# Shaping a nanobody interface against a carrier domain-containing protein

The target is a carrier domain-containing protein, or possibly one domain of it: MKLPVIKHLTDFIEQNDADYVLETIETLEALTEVSSLKDEELDVIGELISNMYGAIEVDKLIKEGTPKKEALNTFMQRVLGSIDK

The starting binder is a nanobody (VHH): QVQLVESGGGLVQPGGSLRLSCAASGRLPNYGIDNWVRQPPGKGLEWVSGIKILSGTTTYADSVEGRFTIIRDNDKKMVYLQMTSLKTEDTAVYYCARTDYFGDYILYEGQGTQVTVSS

The two are predicted to dock like this:
Amino acid sequence: MKLPVIKHLTDFIEQNDADYVLETIETLEALTEVSSLKDEELDVIGELISNMYGAIEVDKLIKEGTPKKEALNTFMQRVLGSIDK
Amino acid sequence: QVQLVESGGGLVQPGGSLRLSCAASGRLPNYGIDNWVRQPPGKGLEWVSGIKILSGTTTYADSVEGRFTIIRDNDKKMVYLQMTSLKTEDTAVYYCARTDYFGDYILYEGQGTQVTVSS
Repeated sequence: MKLPVIKHLTDFIEQNDADYVLETIETLEALTEVSSLKDEELDVIGELISNMYGAIEVDKLIKEGTPKKEALNTFMQRVLGSIDK
Repeated sequence: QVQLVESGGGLVQPGGSLRLSCAASGRLPNYGIDNWVRQPPGKGLEWVSGIKILSGTTTYADSVEGRFTIIRDNDKKMVYLQMTSLKTEDTAVYYCARTDYFGDYILYEGQGTQVTVSS
């Protein structure tokens, strides 16, 4: 997960709508079916989808009442600890 | 809610082989990394191997490289861990986990299957 990308996308959601991000994820998933895409192109799509879902999770915390800076920090702490447990 | 289910664990002698399987109880998102992680007795989790869902790129921990192979069957949506040349230090509970495409965040995980390598 890349914090600068997630932070930028949460700003975008606040100014627009989370549905923009969710629909973009669906479009990117559809593109992964194109057989002529290279492995590095597929990996970029996978990374974008991951960051977009990260922004959706942070937005949920914000909508539940968590201040944005705190929501970002809480999310990033959870990500860093997931595999290392 | 979707869960992963591991199978294929058991008791095997040093130098032996096993194949672990990982199945989903329902539909999973078509992105991320499928991983095998293990927990040796009295120790923490150790990452073993991963396969990127979209590109099929595989990665391995140094301790298993050359002995273990991660395989994804895209038609069956199944993930396998083919283990060969097993050592006693490979004794652990093996878990499969779907993470994000960076390997940072666990999206789905299983309950584990026991592998015991012993004379």

Residues are numbered sequentially along each chain, not by an antibody scheme. All structures and binding effects described here are computed predictions, and none has been measured.

The site is largely helical. It includes the acidic target residues E29, D39, D43 and E47, the small residues G46 and S50, and the hydrophobic surfaces of L42, I49 and Y53. The target's N-terminal M1 and K2 also contribute, as does its C-terminal stretch from F75 to K85.

The nanobody meets this surface mainly through its complementarity-determining regions (CDRs): Y31 lies in CDR1, K52 to S55 in CDR2, and T99 to L107 in CDR3. Each mutant is made from, and compared with, the working design, which is the best design up to that point.

## CDR3 and CDR2 across the site

The first mutant combines F102L and G103R in CDR3, and it ranks worse than the starting design. The ring of F102 lies against target M1, K2, E47, S50 and N51, while G103 only grazes target I83. The mutant cannot be placed reliably on the target, so its contacts are unknown. Leucine may cover too little surface, or arginine may crowd a position that had no side chain.

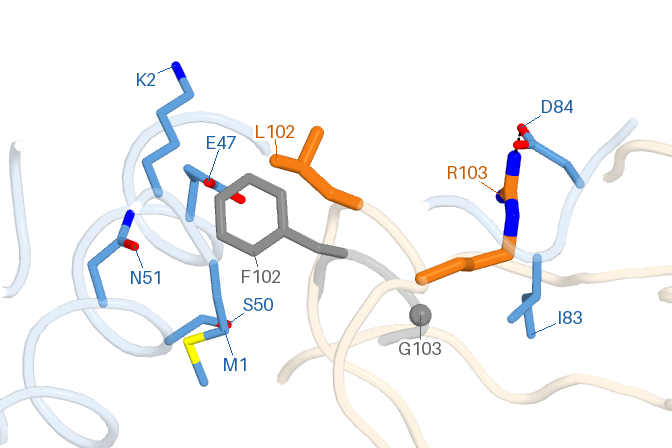
F102L and G103R beside target M1, K2, E47, N51 and I83, with old side chains in gray, new ones in orange and target residues in blue. Here and below, any dashes link polar atoms that lie close in one sampled model; the text goes by what most predictions agree on, which may be fewer bonds.

S55R with Y101S is disfavored by the calculation. Both original side chains hydrogen-bond to target D43, and Y101 also covers target G46 and E47 while its backbone bonds to S50. No dependable complex emerges for the mutant. Arginine might seem suited to an acidic patch, but its effect cannot be separated from the loss of the tyrosine ring.

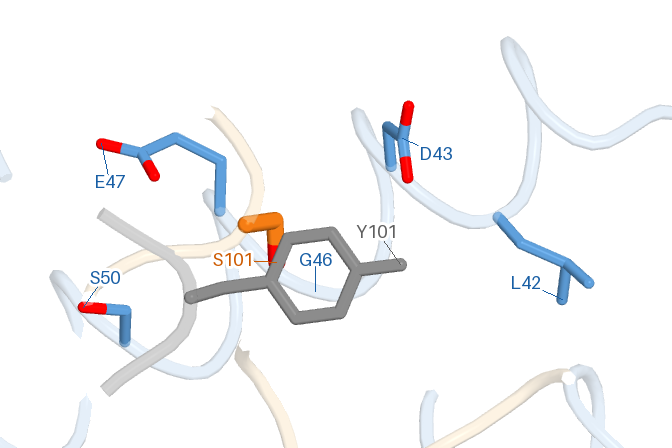
Y101S near target D43, G46, E47 and S50.

Pairing Y101N with D104P gives a mutant that scores below the working design. Besides replacing the same tyrosine, it removes binder D104, which hydrogen-bonds to the backbone of target M1 and rests on V79. The new binding geometry is uncertain. Proline has no polar side chain and restricts the loop, although either mutation could be responsible.

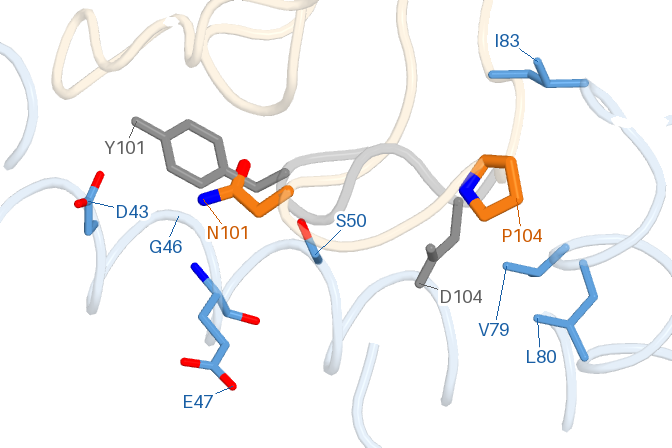
Y101N and D104P with target D43, E47, S50 and V79.

T99L and I106N, on opposite flanks of CDR3, together rank worse. T99 makes only glancing contact with target I83, whereas I106 sits against S82 and I83. Asparagine plausibly gives up useful hydrophobic packing there, but the model of the mutant is too uncertain to confirm this.

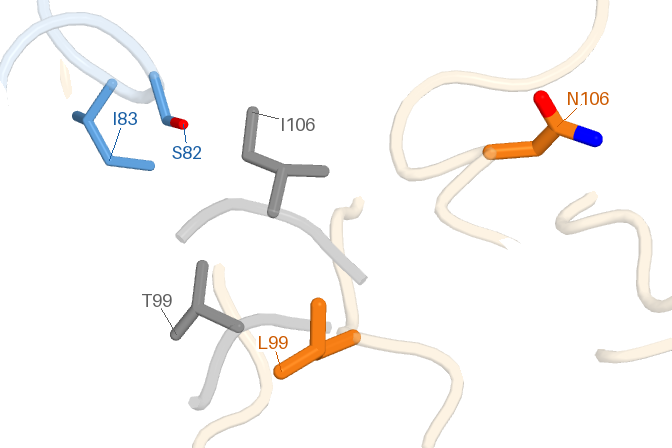
T99L and I106N laid onto the earlier design's pose, beside target S82 and I83.

The calculation disfavors the single mutation Y105K. The binder's tyrosine lies against target R78 and V79, and the lysine mutant has no well-defined placement. A likely difficulty is that a broad ring gives way to a flexible positive side chain next to a positive arginine.

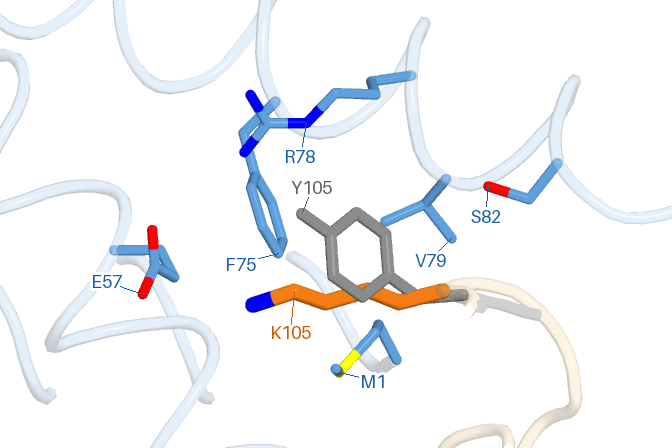
Y105K laid onto the earlier design's pose, near target M1, F75, R78 and V79.

In CDR2, K52R scores below the working design. K52 forms a salt bridge with target D43. Arginine preserves the charge, yet the mutant's position on the target is unresolved, so the contacts offer no explanation.

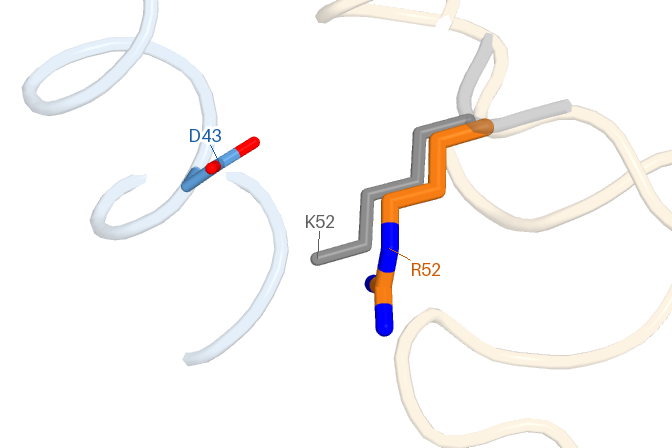
K52R beside target D43.

D100N, in CDR3, ranks worse. The aspartate lies against target M1, and no trustworthy arrangement is found with asparagine. Because the two side chains are nearly the same size, the result suggests that the charge or hydrogen-bonding pattern of the carboxylate matters near the target's N-terminus. The starting sequence remains the working design.

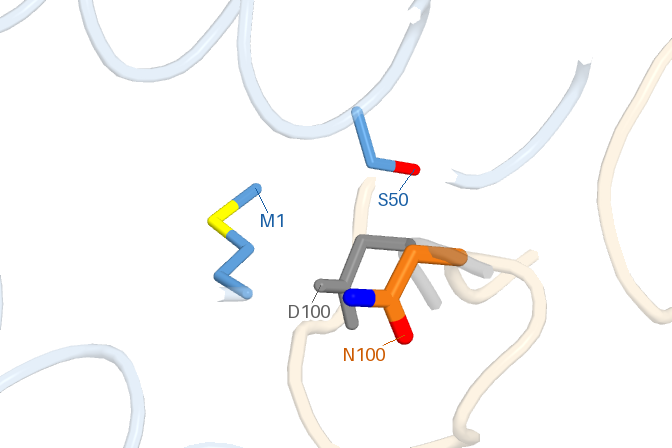
D100N with target M1 and S50.

## The helical face from E29 to Y53

The mutant carrying S55I and Y101D ranks better and becomes the working design. I55 gives up serine's hydrogen bond to target D43, but packs against D39, L42 and D43, with L42 a natural partner for a hydrophobic side chain. D101 also loses a hydrogen bond to D43 and brings a like charge close to it. It keeps the contacts with target G46 and E47 and the backbone bond to S50, and adds a further hydrogen bond to S50.

Elsewhere, binder N30 gains a hydrogen bond to target T32, and binder L45 leaves target K85. The gains apparently outweigh the expected repulsion, but this comparison alone cannot divide the credit between the mutations.

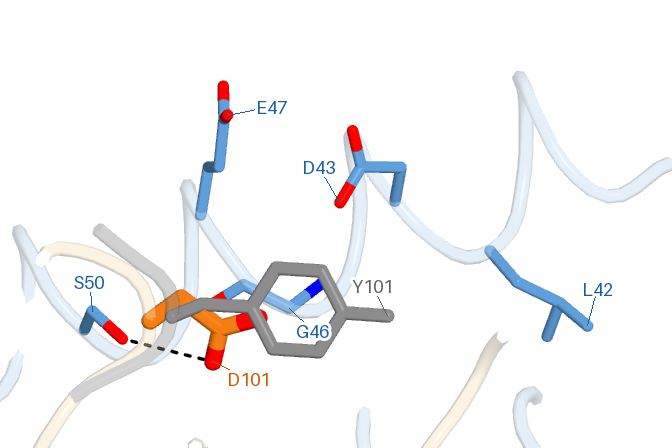
Y101D among target L42, D43, G46, E47 and S50.

Y31W, in CDR1, scores far above the working design and is carried forward. The tyrosine rests on target I49, S50 and Y53. Tryptophan keeps these contacts and extends to target E29, where it both packs and forms a hydrogen bond. Its indole offers a larger surface and an NH donor, a plausible match for a hydrophobic patch with an acidic edge. The change also spreads: binder N30 now bonds to the backbone of target E29, and binder Y105 and L107 settle against target Y53.

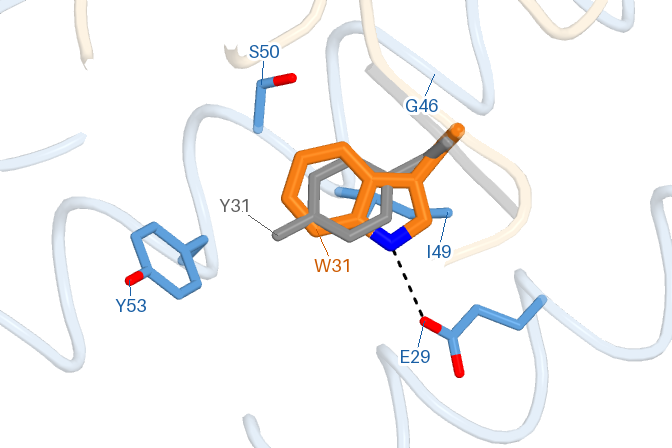
Y31W with target E29, I49, S50 and Y53.

Combining W31F with K52R is strongly disfavored. Phenylalanine still covers target I49, S50 and Y53 but no longer reaches E29, while R52 retains the salt bridge to target D43. The hydrogen bonding between binder N30 and target E29 rearranges, and binder I55 loses contact with D43. The missing indole interactions are a reasonable explanation, although K52R was unfavorable by itself earlier and may share the cost.

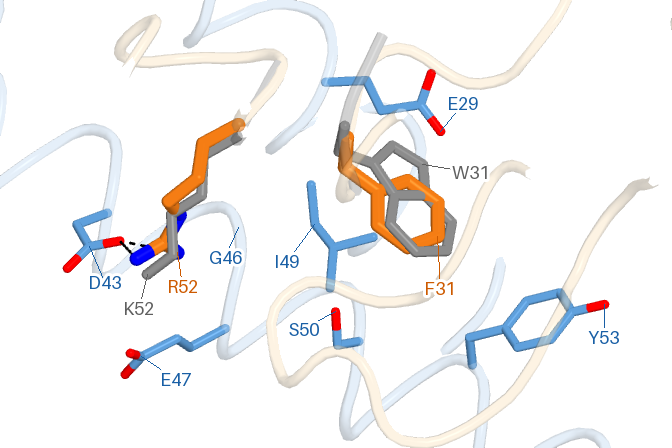
W31F and K52R near target E29, D43, I49 and Y53.

## CDR3 and the ends of the target chain

F102Y ranks about level with the working design, so phenylalanine stays. Tyrosine keeps the ring contacts with target M1, K2, E47, S50 and N51 and adds a hydrogen bond to N51, while binder I106 picks up target S82. A new hydrogen bond need not bring a net gain, perhaps because its partners must first give up their bonds to water.

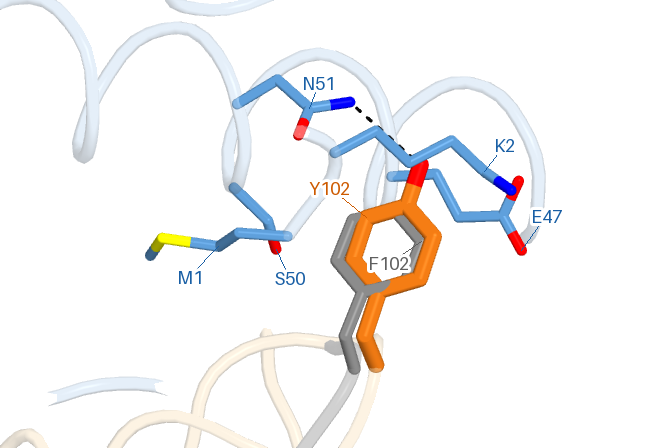
F102Y among target M1, K2, E47, S50 and N51.

At the base of CDR3, T99M is favored by the calculation and joins the working design. Threonine only brushes target L80 at this stage, and methionine makes no consistent contact with the target. The one other change is that binder I55 loses its contact with target D43. These contacts do not explain the gain, and an effect on the loop's own packing is only a possibility.

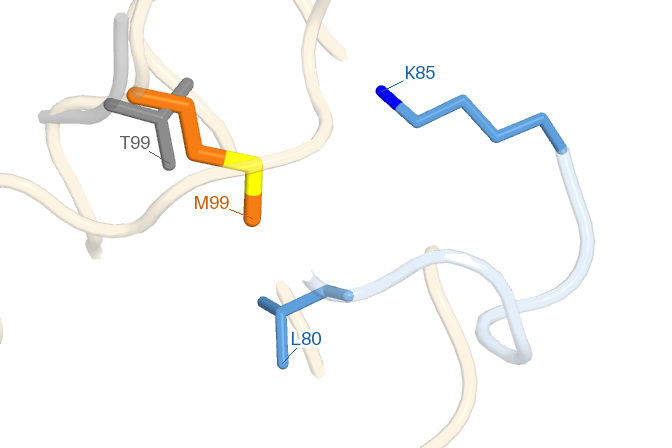
T99M with target L80 and K85.

With Y105R, the design ranks far worse. By now the tyrosine spans target M1, Y53, F75, R78 and V79, linking distant parts of the target sequence. Arginine keeps M1, F75 and R78 and bonds to the backbone of F75, but it loses Y53 and V79 and puts its positive charge near R78. Binder D100 also loses contact with target S50. As with lysine, a flexible cation appears to be a poor substitute for the ring.

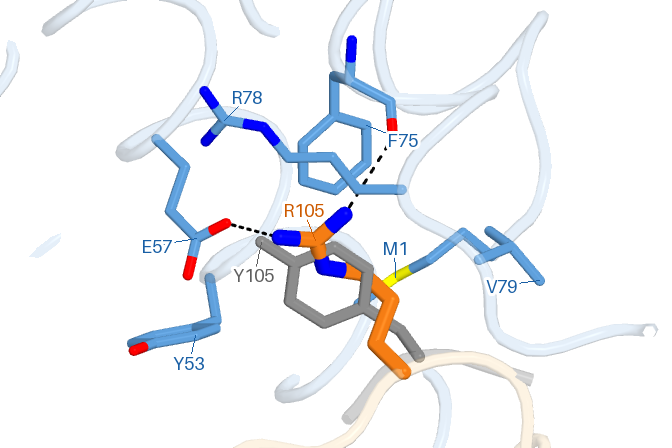
Y105R among target M1, Y53, F75, R78 and V79.

## The aromatic contacts near Y53 and M1

The double mutant W31L and F102I scores far below the working design. It removes both the indole that reaches from target E29 to Y53 and the ring that lies between target M1 and N51. The calculation finds no convincing way to seat it. Hydrophobic character alone seems insufficient at one or both positions, in line with the earlier mutant containing F102L.

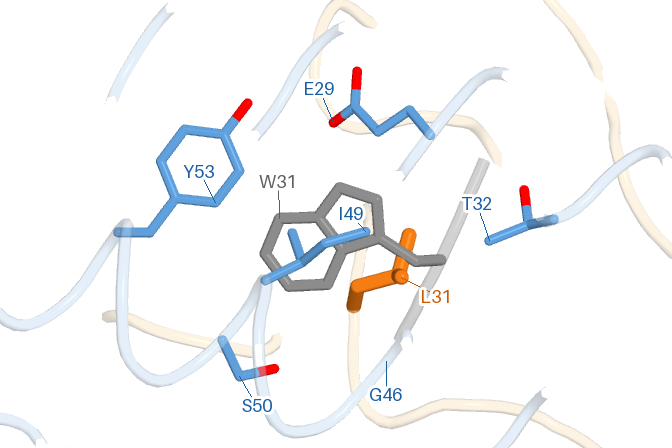
W31L near target E29, T32, I49 and Y53.

The calculation strongly disfavors Y105N. In place of tyrosine's broad packing, the short amide only skims target M1, F75 and R78. Binder N30 loses its bond to the backbone of target E29, and the framework residue W47 leaves target K85, although binder I55 regains D43. Since a neutral replacement also fares badly, charge repulsion cannot be the whole explanation at position 105. Loss of the ring is what lysine, arginine and asparagine have in common.

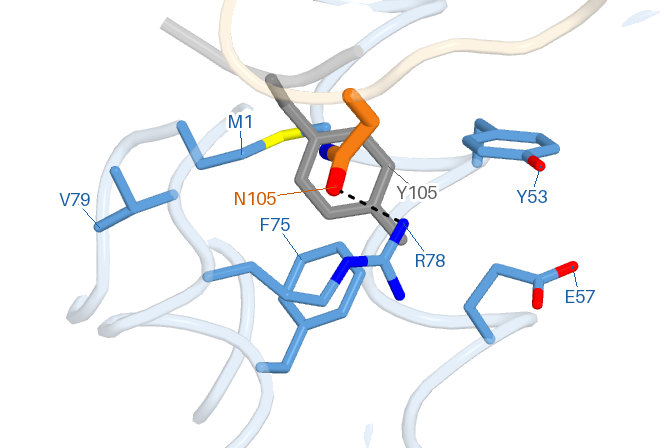
Y105N beside target M1, Y53, F75, R78 and V79.

## The CDR3 aspartates beside S50

D101P ranks far worse than the working design. The aspartate lies against target G46 and E47, with a backbone hydrogen bond to S50. Proline lacks a backbone NH and limits the shapes a loop can take, so it may disrupt this arrangement. The mutant's modelled complex is too uncertain to show whether it does.

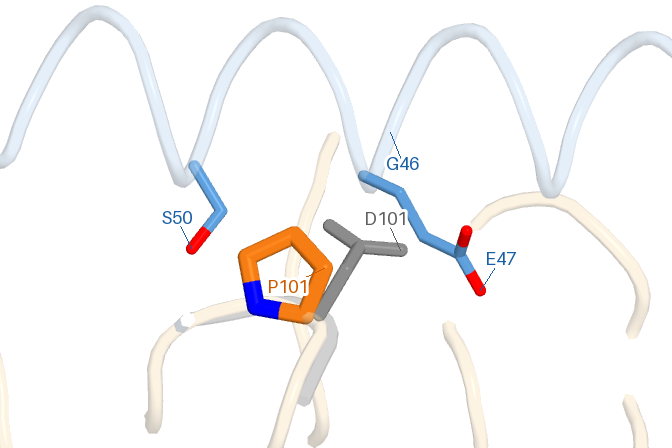
D101P with target G46, E47 and S50.

D101Y, which restores the starting residue, scores far below the working design. Tyrosine replaces the like-charge approach to target D43 with packing and a hydrogen bond, and it keeps the contacts with G46, E47 and S50. Binder Y105 even gains a hydrogen bond to target R78. These seemingly attractive contacts do not account for the outcome. The mutant does isolate position 101, however, and shows that the calculation prefers aspartate to tyrosine in this background.

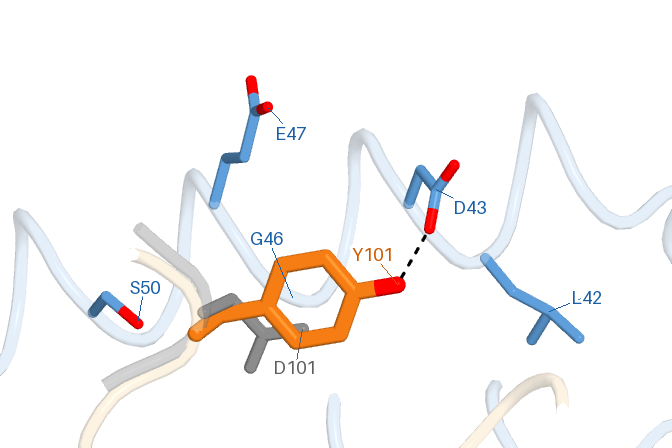
D101Y near target L42, D43, G46, E47 and S50.

The neighboring mutation D100H is heavily disfavored. In the working design, D100 hydrogen-bonds to the backbone of target M1 and lies against M1 and S50. The histidine mutant yields no reliable binding geometry. Histidine and asparagine differ in size, but both remove the carboxylate, which supports the inference that this group is important here.

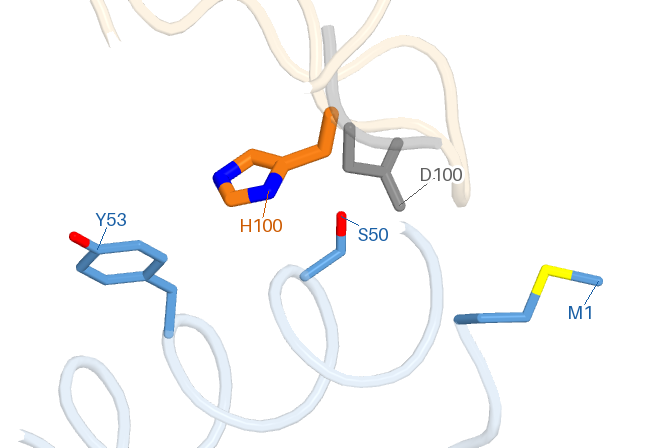
D100H with target M1, S50 and Y53.

## The interface as a whole

The best design overall carries Y31W, S55I, T99M and Y101D. It ranks far better than the starting nanobody, and its interface is predicted with confidence.

Its sequence is: QVQLVESGGGLVQPGGSLRLSCAASGRLPNWGIDNWVRQPPGKGLEWVSGIKILIGTTTYADSVEGRFTIIRDNDKKMVYLQMTSLKTEDTAVYYCARMDDFGDYILYEGQGTQVTVSS

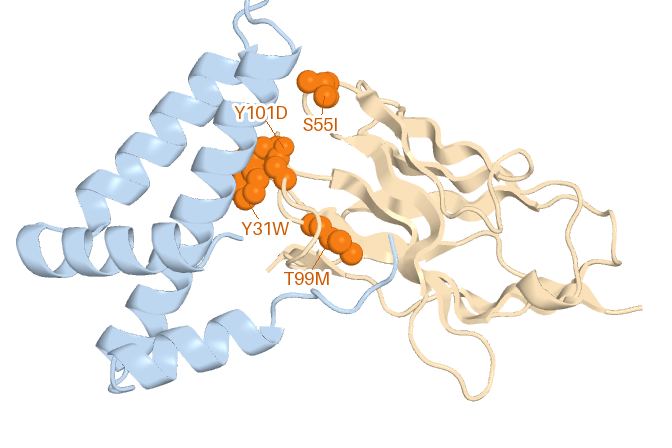
The whole final complex, with the target in pale blue, the binder in pale orange and the side chains that differ from the start as orange spheres.

Against this target, the predictions favor a binder that combines broad aromatic surfaces with well-placed polar groups. Tryptophan is preferred at binder position 31, where it covers target I49, S50 and Y53 and hydrogen-bonds to E29. Tyrosine is preferred at 105, where it joins target M1 and Y53 to F75, R78 and V79. At 102, phenylalanine and tyrosine serve about equally.

Among the polar positions, the predictions favor aspartate at 100 beside target M1, aspartate at 101 over G46 and E47 despite the nearby D43, and lysine at 52 for the salt bridge to D43. Methionine is favored at 99 without steady target contact. In the model, binder N30 and D104 add hydrogen bonds and L54 and I55 cover target L42, although their separate contributions are untested.

The changes to avoid, according to the predictions, are a cation or short amide at 105, loss of the carboxylate at 100, proline or tyrosine at 101, and arginine at 52. Phenylalanine or leucine at 31 and aliphatic residues at 102 also look unfavorable, though that evidence comes only from double mutants.